Interviewer: The target is a flavodoxin from Solimonas: MKKQLVVFYSRTGATRRLAHRLAERLDADVEEIFELHPRRGILRCVFDALSGHEPDIAAPLFKASDYERVIVGSPVWAGRVASPVRSYLVAYSETFREVSFFCTCYRHGFSAFADMASLCDRLPRATLMVLASATDVGASVALDGFVRQLASARR

The starting design is a 91-residue minibinder: MEILEEFYEEAAKLYKKLAKLGEKVKDGKLKIKVKFYLRELENMMDFLEHVKKSDSFSPEYIKERIKMYKEAFEEILDFIEELKKYIKKNN

Co-folded model of the target and the binder:
């Protein structure tokens, strides 16, 4: 049983950078979600997120069922989880043992986390929200708190 | 601070309202969202109490967290309106 898998989607790289920082701190495997028919425009991404669209995604390289913990990251658009992350959760979340979420967003991502929890049919152990406006120090403090919260449950 | 007390009181008000509406919800997916938001409100109240009893946080950090909580309150209010519509349709 492997320990931790970080799964994420990123359009412009912000979520990707956060995912890699997190994976380094946790010594986790990393899976990037790829759409089979990727879109380019932010307006299309927002519409798809609002509509609950489930695009076709590439088969994952890692089996989430092999991990004790899966940490799912998404950009948040108009309060919604990105549609490729929705597709992943619909397809694979039933096999998750423990789940946690992180996001990058402009204003807020709490409704996206609520939707992700509903898609997983369970509460996340921890959540991490990093605003686009966050300073490096602010983001590091939030990331440290998230990592500590994940570490404390083994006792 | 008076501002921290106002946020705490608003979080507690939202918590009570959401908890009461949540007792009327039978849909499993909506119940999970209710539980998620209730836990987030508890985390907010715990943080605000910790700030009142401690000086370990900078004023800038506290202001950033309060700003984020204002946005969260708007999201929770929207969800409460969604629940009211659900309950009305299922009664």
């Amino acid at each position: 049983m492997k320990k931790q898998l970080v799964v994420f989607y990123s359009r412009t790289g912000a979520t990707r950078r956060l995912a890699h920082r997190l994976a380094e701190r946790l010594d986790a495997d990393v899976e990037e979600i790829f759409e089979l028919h990727p879109r380019r425009g932010i307006l299309r991404c927002v519409f798809d997120a609002l509509s609950g669209h489930e695009p076709d995604i590439a088969a994952p390289l890692f089996k989430a069922s092999d991990y004790e913990r899966v940490i799912v990251g998404s950009p948040v658009w108009a309060g919604r989880v990105a549609s490729p992350v929705r597709s992943y959760l619909v397809a694979y979340s039933e096999t998750f043992r423990e789940v946690s979420f992180f996001c990058t967003c402009y204003r807020h991502g709490f409704s996206a986390f609520a939707d992700m929890a509903s898609l997983c049919d369970r509460l996340p152990r921890a959540t991490l929200m990093v605003l686009a406006s966050a300073t490096d120090v602010g983001a590091s403090v939030a990331l440290d708190g998230f990592v500590r919260q994940l570490a404390s449950a083994r006792r | 601070m008076e501002i921290l007390e106002e946020f705490y009181e608003e979080a507690a008000k939202l918590y009570k309202k959401l908890a009461k509406l949540g007792e009327k919800v039978k849909d499993g997916k909506l119940k999970i969202k209710v539980k998620f938001y209730l836990r987030e409100l508890e985390n907010m109240m715990d943080f605000l109490e910790h700030v009142k009893k401690s000086d370990s946080f900078s004023p800038e950090y506290i202001k950033e967290r309060i700003k984020m909580y204002k946005e969260a309150f708007e999201e929770i209010l929207d969800f409460i309106e969604e629940l009211k519509k659900y309950i009305k349709k299922n009664n």

Where do they meet?

Designer: Binder helix 2 lies along the target from F110 to P124. Helix 3 reaches target R107, H108, F110, S111 and M129. The structures are predictions and the binding outcomes are calculated from them, so neither is measured.

Interviewer: Each variant is compared with the incumbent, the best design so far. What does R39W/M68S do to the binder?

Designer: It is inferior by the score. In helix 2, R39 touches target L123 and hydrogen-bonds to the P124 backbone; tryptophan loses that bond but spreads across L123 to T127. In helix 3, serine gives up methionine's nonpolar contact with target M129. Either edit could be responsible.

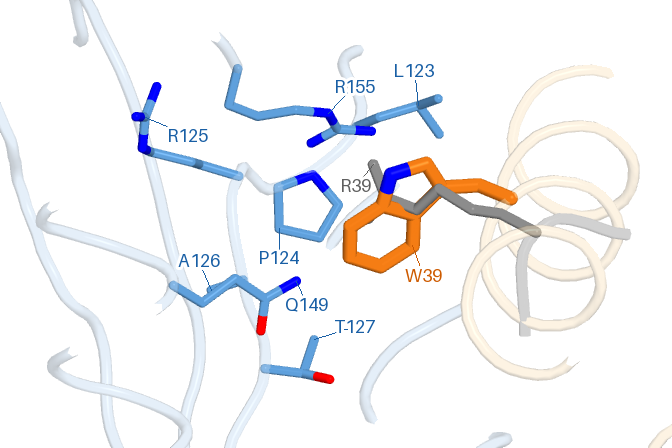
R39W beside target L123 to T127, with the old side chain gray, the new one orange and target residues blue. Here and below, any dashes link polar atoms that lie close in one sampled model; only those that persist from model to model count as bonds in the text.

Interviewer: What about K35E/R39K?

Designer: The calculation disfavors it. Binder residue 35, in helix 2, still touches target L123 despite its reversed charge. K39 stays positive but loses arginine's contacts with L123 and P124, so charge alone seems insufficient there.

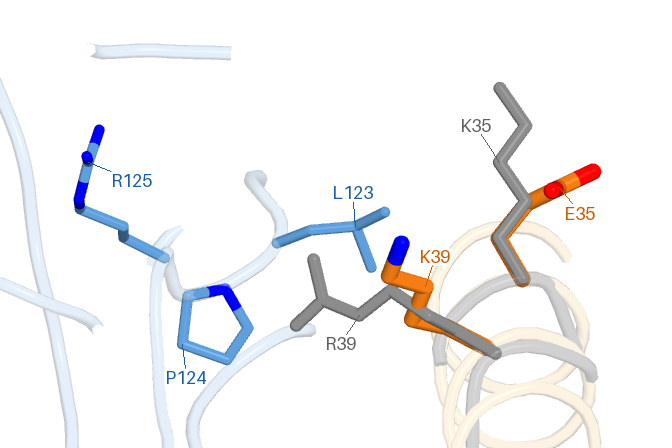
K35E/R39K near target L123, P124 and R125.

Interviewer: And K29M/I32L, both in helix 2?

Designer: This variant is predicted to bind far more weakly. Methionine loses lysine's hydrogen bond to the target S118 backbone. Leucine, branched differently from isoleucine, leaves target A117 and S118 and shifts toward L123. Both changes may loosen the hold around S118.

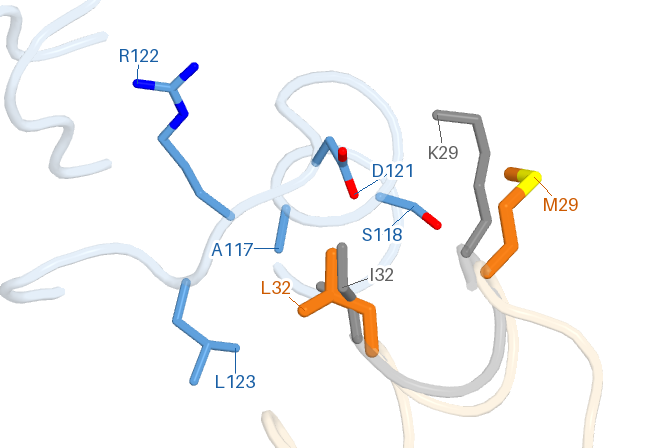
K29M/I32L near target A117, S118 and D121 to L123.

Interviewer: How does M44Y/E74P fare?

Designer: It is about level by the score. Binder residue 44 loses its contact with target F110, and proline removes a salt bridge from helix 3 to target R107. Binder Y69 now reaches F110, which may compensate.

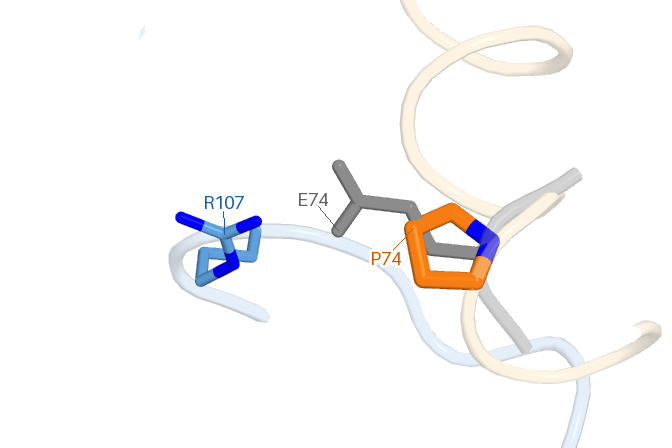
E74P near target R107.

Interviewer: And Y37L/E40D?

Designer: It is strongly disfavored by the calculation. In the incumbent, both helix 2 residues touch target F110, and Y37 also meets A114. Shorter side chains might cover that surface poorly, but the variant has no reliable placement from which to read contacts.

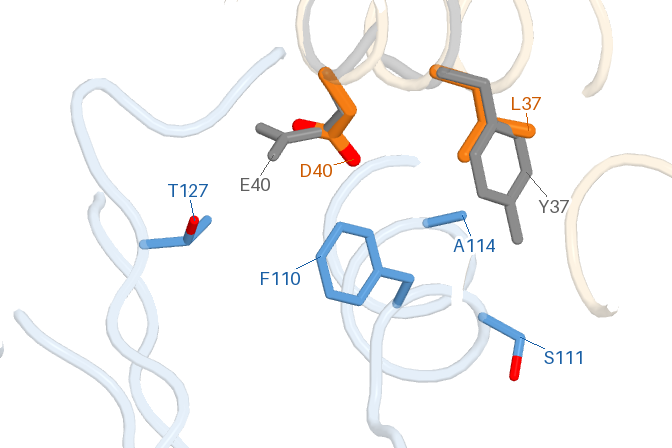
Y37L/E40D laid onto the earlier design's pose, near target F110, S111 and A114.

Interviewer: What happens with K29N/K33H?

Designer: Predicted binding is much weaker. The incumbent's K29 bonds to the target S118 backbone, and K33, one turn along, forms a salt bridge with target D115. Both replacements are shorter and largely uncharged, but the pose is too uncertain to show what they do.

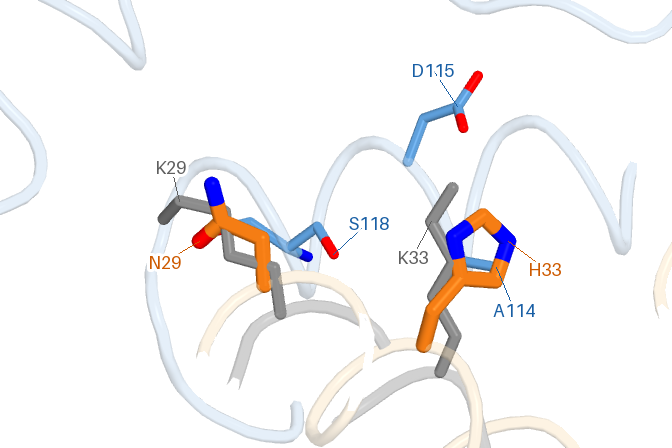
K29N/K33H near target A114, D115 and S118.

Interviewer: What about A72E, in helix 3?

Designer: It is far inferior by the score. Glutamate touches target F110 as alanine does, but binder Y37 loses F110 and binder E75 loses target H108. A negative charge against an aromatic ring is probably costly, and it appears to disturb its neighbors.

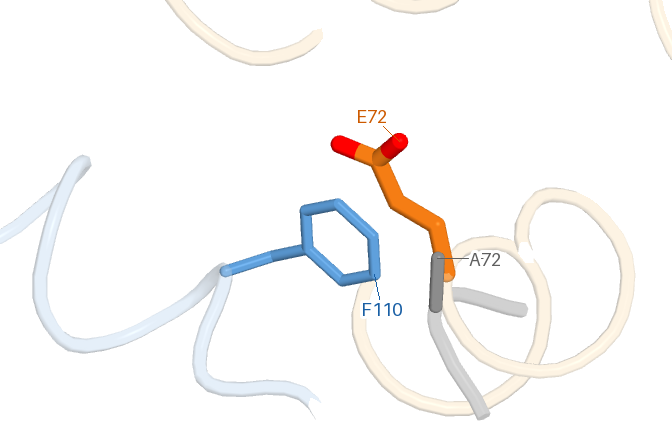
A72E beside target F110.

Interviewer: And E40R/Y61H?

Designer: The calculation disfavors it heavily. The incumbent's E40 lies against target F110, while Y61, in helix 3, only grazes target V141. The charge reversal is a plausible cause, but without a dependable pose the two edits cannot be separated.

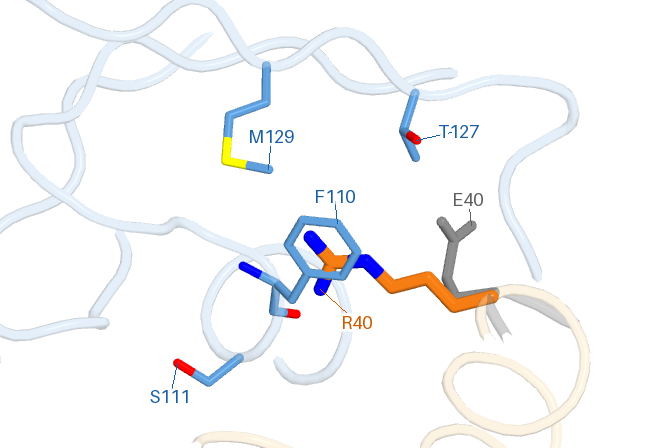
E40R laid onto the earlier design's pose, near target F110, T127 and M129.

Interviewer: How does Y37F fare?

Designer: It is predicted to bind more tightly and becomes the incumbent. Both rings touch target F110 and A114, so the contacts alone don't explain the gain. Removing tyrosine's hydroxyl may spare a polar group from burial against a nonpolar surface.

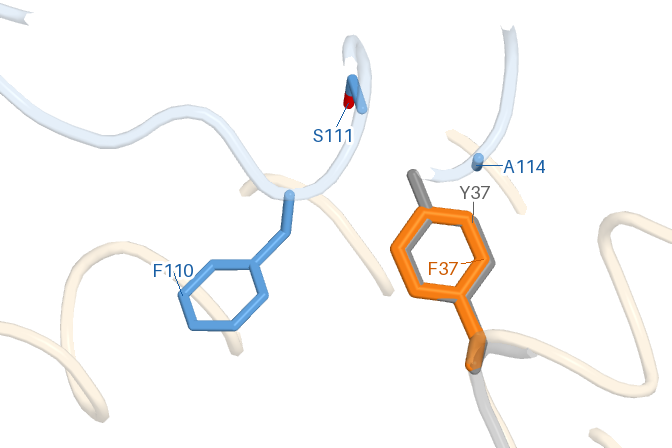
Y37F beside target F110, S111 and A114.

Interviewer: With F37 in place, what does K29M/K35V do?

Designer: It is inferior by a wide margin on the score. Binder residue 29 keeps a backbone hydrogen bond to target S118, and valine still touches target L123, leaving the drop unexplained. Both edits remove positive charge, and valine suits helices poorly; either could matter.

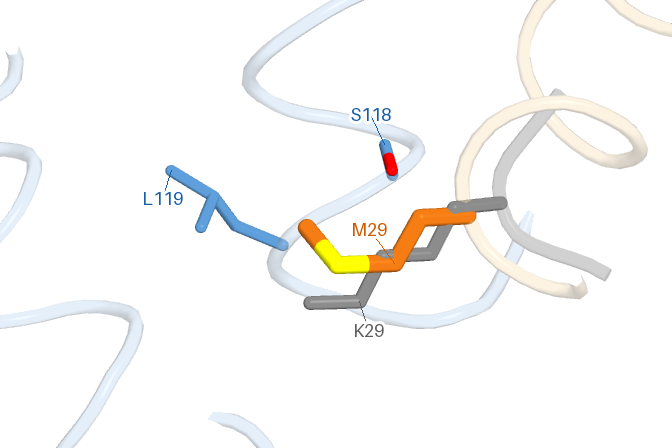
K29M near target S118 and L119.

Interviewer: What about F36W/E71H?

Designer: The calculation disfavors it. In helix 2, tryptophan keeps phenylalanine's contacts with target F113, A114, P124 and T127 and adds a hydrogen bond to the F110 backbone. In helix 3, histidine loses glutamate's salt bridge to target R107. Binder K33 also nears the like-charged target R80, so electrostatics may outweigh the new bond.

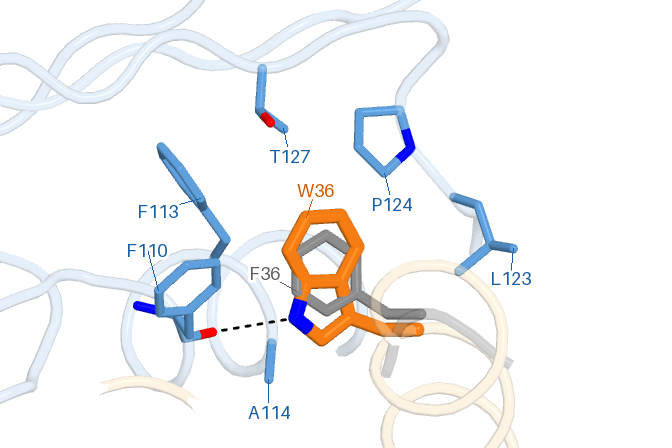
F36W among target F110, F113, A114, P124 and T127.

Interviewer: And A72L/E75D?

Designer: It is superior by the score, and both edits carry forward. Leucine offers target F110 more nonpolar surface than alanine, and binder F36 and E71 now reach that ring too. Aspartate keeps glutamate's hydrogen bonds to target H108 and the F110 and S111 backbone, losing a further one to S111. Better enclosure of F110 may explain the gain, which comes despite binder K33 losing its salt bridge to D115.

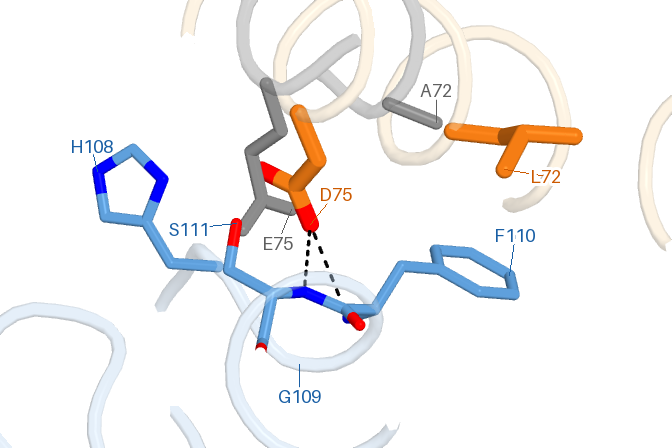
A72L/E75D beside target H108 to S111.

Interviewer: What does K35R/R39W do to that incumbent?

Designer: Predicted binding is essentially unchanged. Arginine touches target L123 as lysine does. W39 trades the P124 hydrogen bond for contact along target L123 to A126, and binder E40 gains a bond to target T127. These changes may roughly cancel, and the incumbent stays.

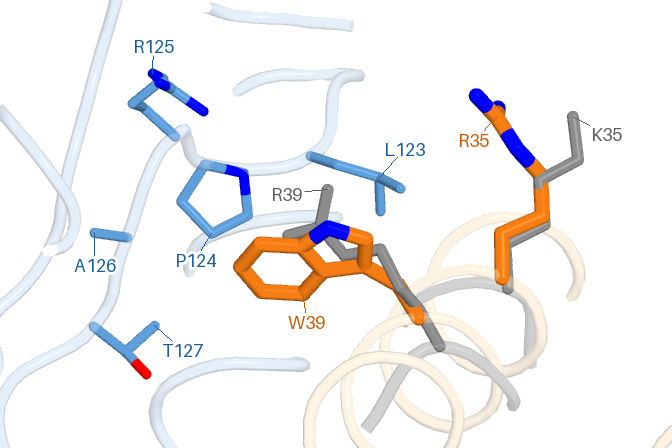
K35R/R39W along target L123 to T127.

Interviewer: And E40L/M68Q?

Designer: This variant is predicted to bind far more weakly. Leucine still touches target F110, but glutamine loses methionine's hold on target M129 and L131. Binder F36 and E71 also leave F110. A polar residue may suit that nonpolar strand poorly, though E40L could contribute.

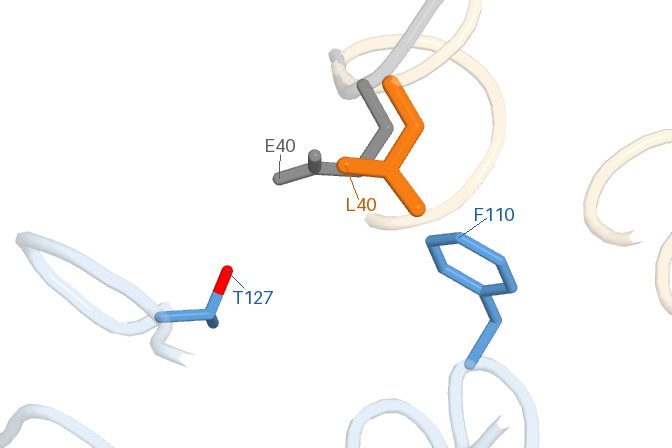
E40L near target F110 and T127.

Interviewer: How about F36V/L72M?

Designer: It is inferior by the score. Valine keeps target F113 and A114 but no longer reaches F110 or P124, while methionine maintains leucine's contact with F110. The smaller residue at 36 is the likelier cause, though it isn't isolated.

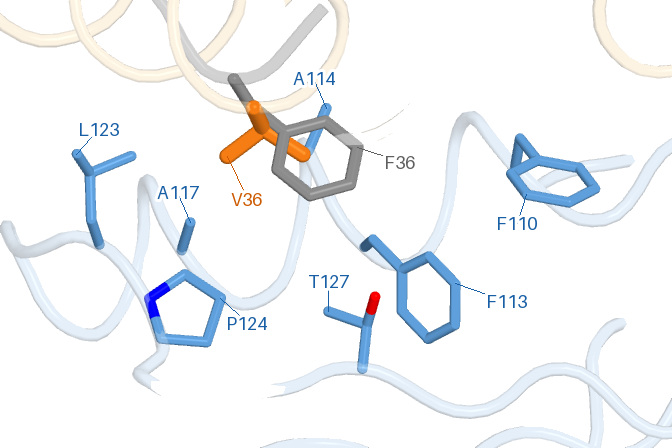
F36V among target F110, F113, A114 and P124.

Interviewer: And L72G?

Designer: The calculation disfavors it. Glycine scarcely reaches target F110, and binder F36 and E71 lose that ring too, although K33 regains its salt bridge to target D115. Leucine therefore seems to support the cluster around F110; glycine's flexibility may also weaken helix 3.

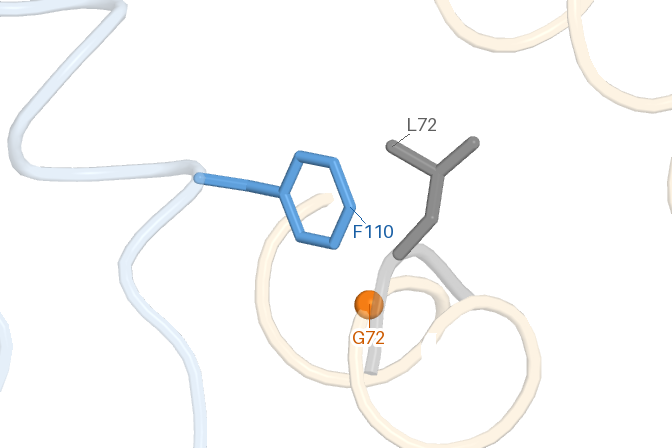
L72G beside target F110.

Interviewer: What does R39W do alone?

Designer: The score is about even, so R39 stays. Tryptophan again exchanges the hydrogen bond for broader contact, here with target L123 to R125. That points toward M68S as the trouble in R39W/M68S, although the incumbent has changed since.

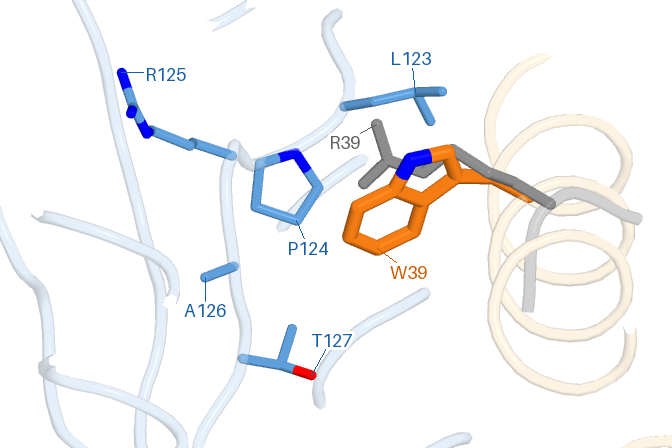
R39W along target L123 to T127.

Interviewer: And G28R, in helix 2?

Designer: The calculation has no real preference. Glycine makes no lasting contact, whereas arginine forms a salt bridge with target D121. A charge pair at the edge of an interface may add little, since water competes for both partners.

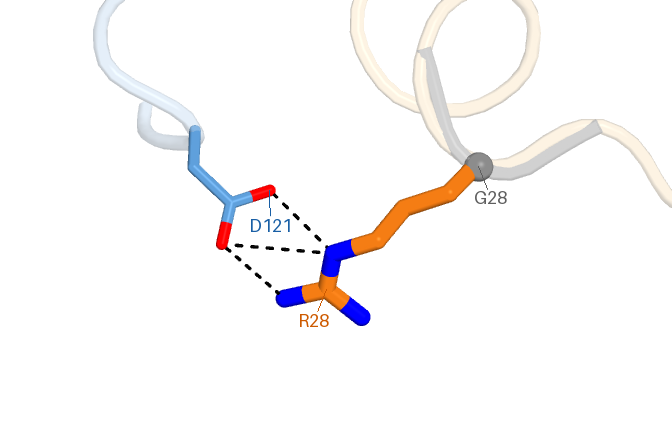
G28R beside target D121.

Interviewer: Which design comes out best overall?

Designer: The one carrying Y37F/A72L/E75D, which is far superior to the start by the score: MEILEEFYEEAAKLYKKLAKLGEKVKDGKLKIKVKFFLRELENMMDFLEHVKKSDSFSPEYIKERIKMYKELFEDILDFIEELKKYIKKNN

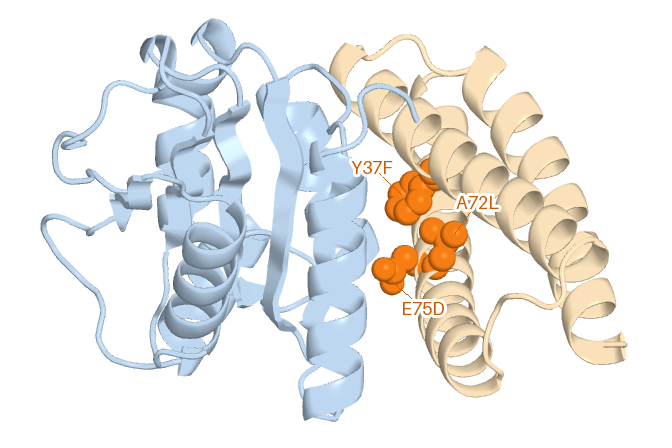
The final complex, with the target pale blue, the binder pale orange and side chains that differ from the start as orange spheres.

Interviewer: What does this target want from a binder?

Designer: The predictions favor nonpolar cover around target F110: phenylalanine at binder 37, leucine at 72 and, less certainly, phenylalanine at 36. Beside that cluster, they favor aspartate at 75, bonding to target H108 and the nearby backbone, though it appears only together with L72.

Paired edits suggest keeping methionine at binder 68 against target M129 and L131, isoleucine at 32 against A117 and S118, and glutamate at 71 opposite R107. Every variant replacing binder K29 or E40 is strongly disfavored, always alongside another edit. Position 39 accepts arginine or tryptophan, while gaining a salt bridge at 28, or losing one at 74 alongside M44Y, changes little.

The predictions argue against glutamate or glycine at 72 and, more tentatively, against a polar residue at 68 or a small one at 36.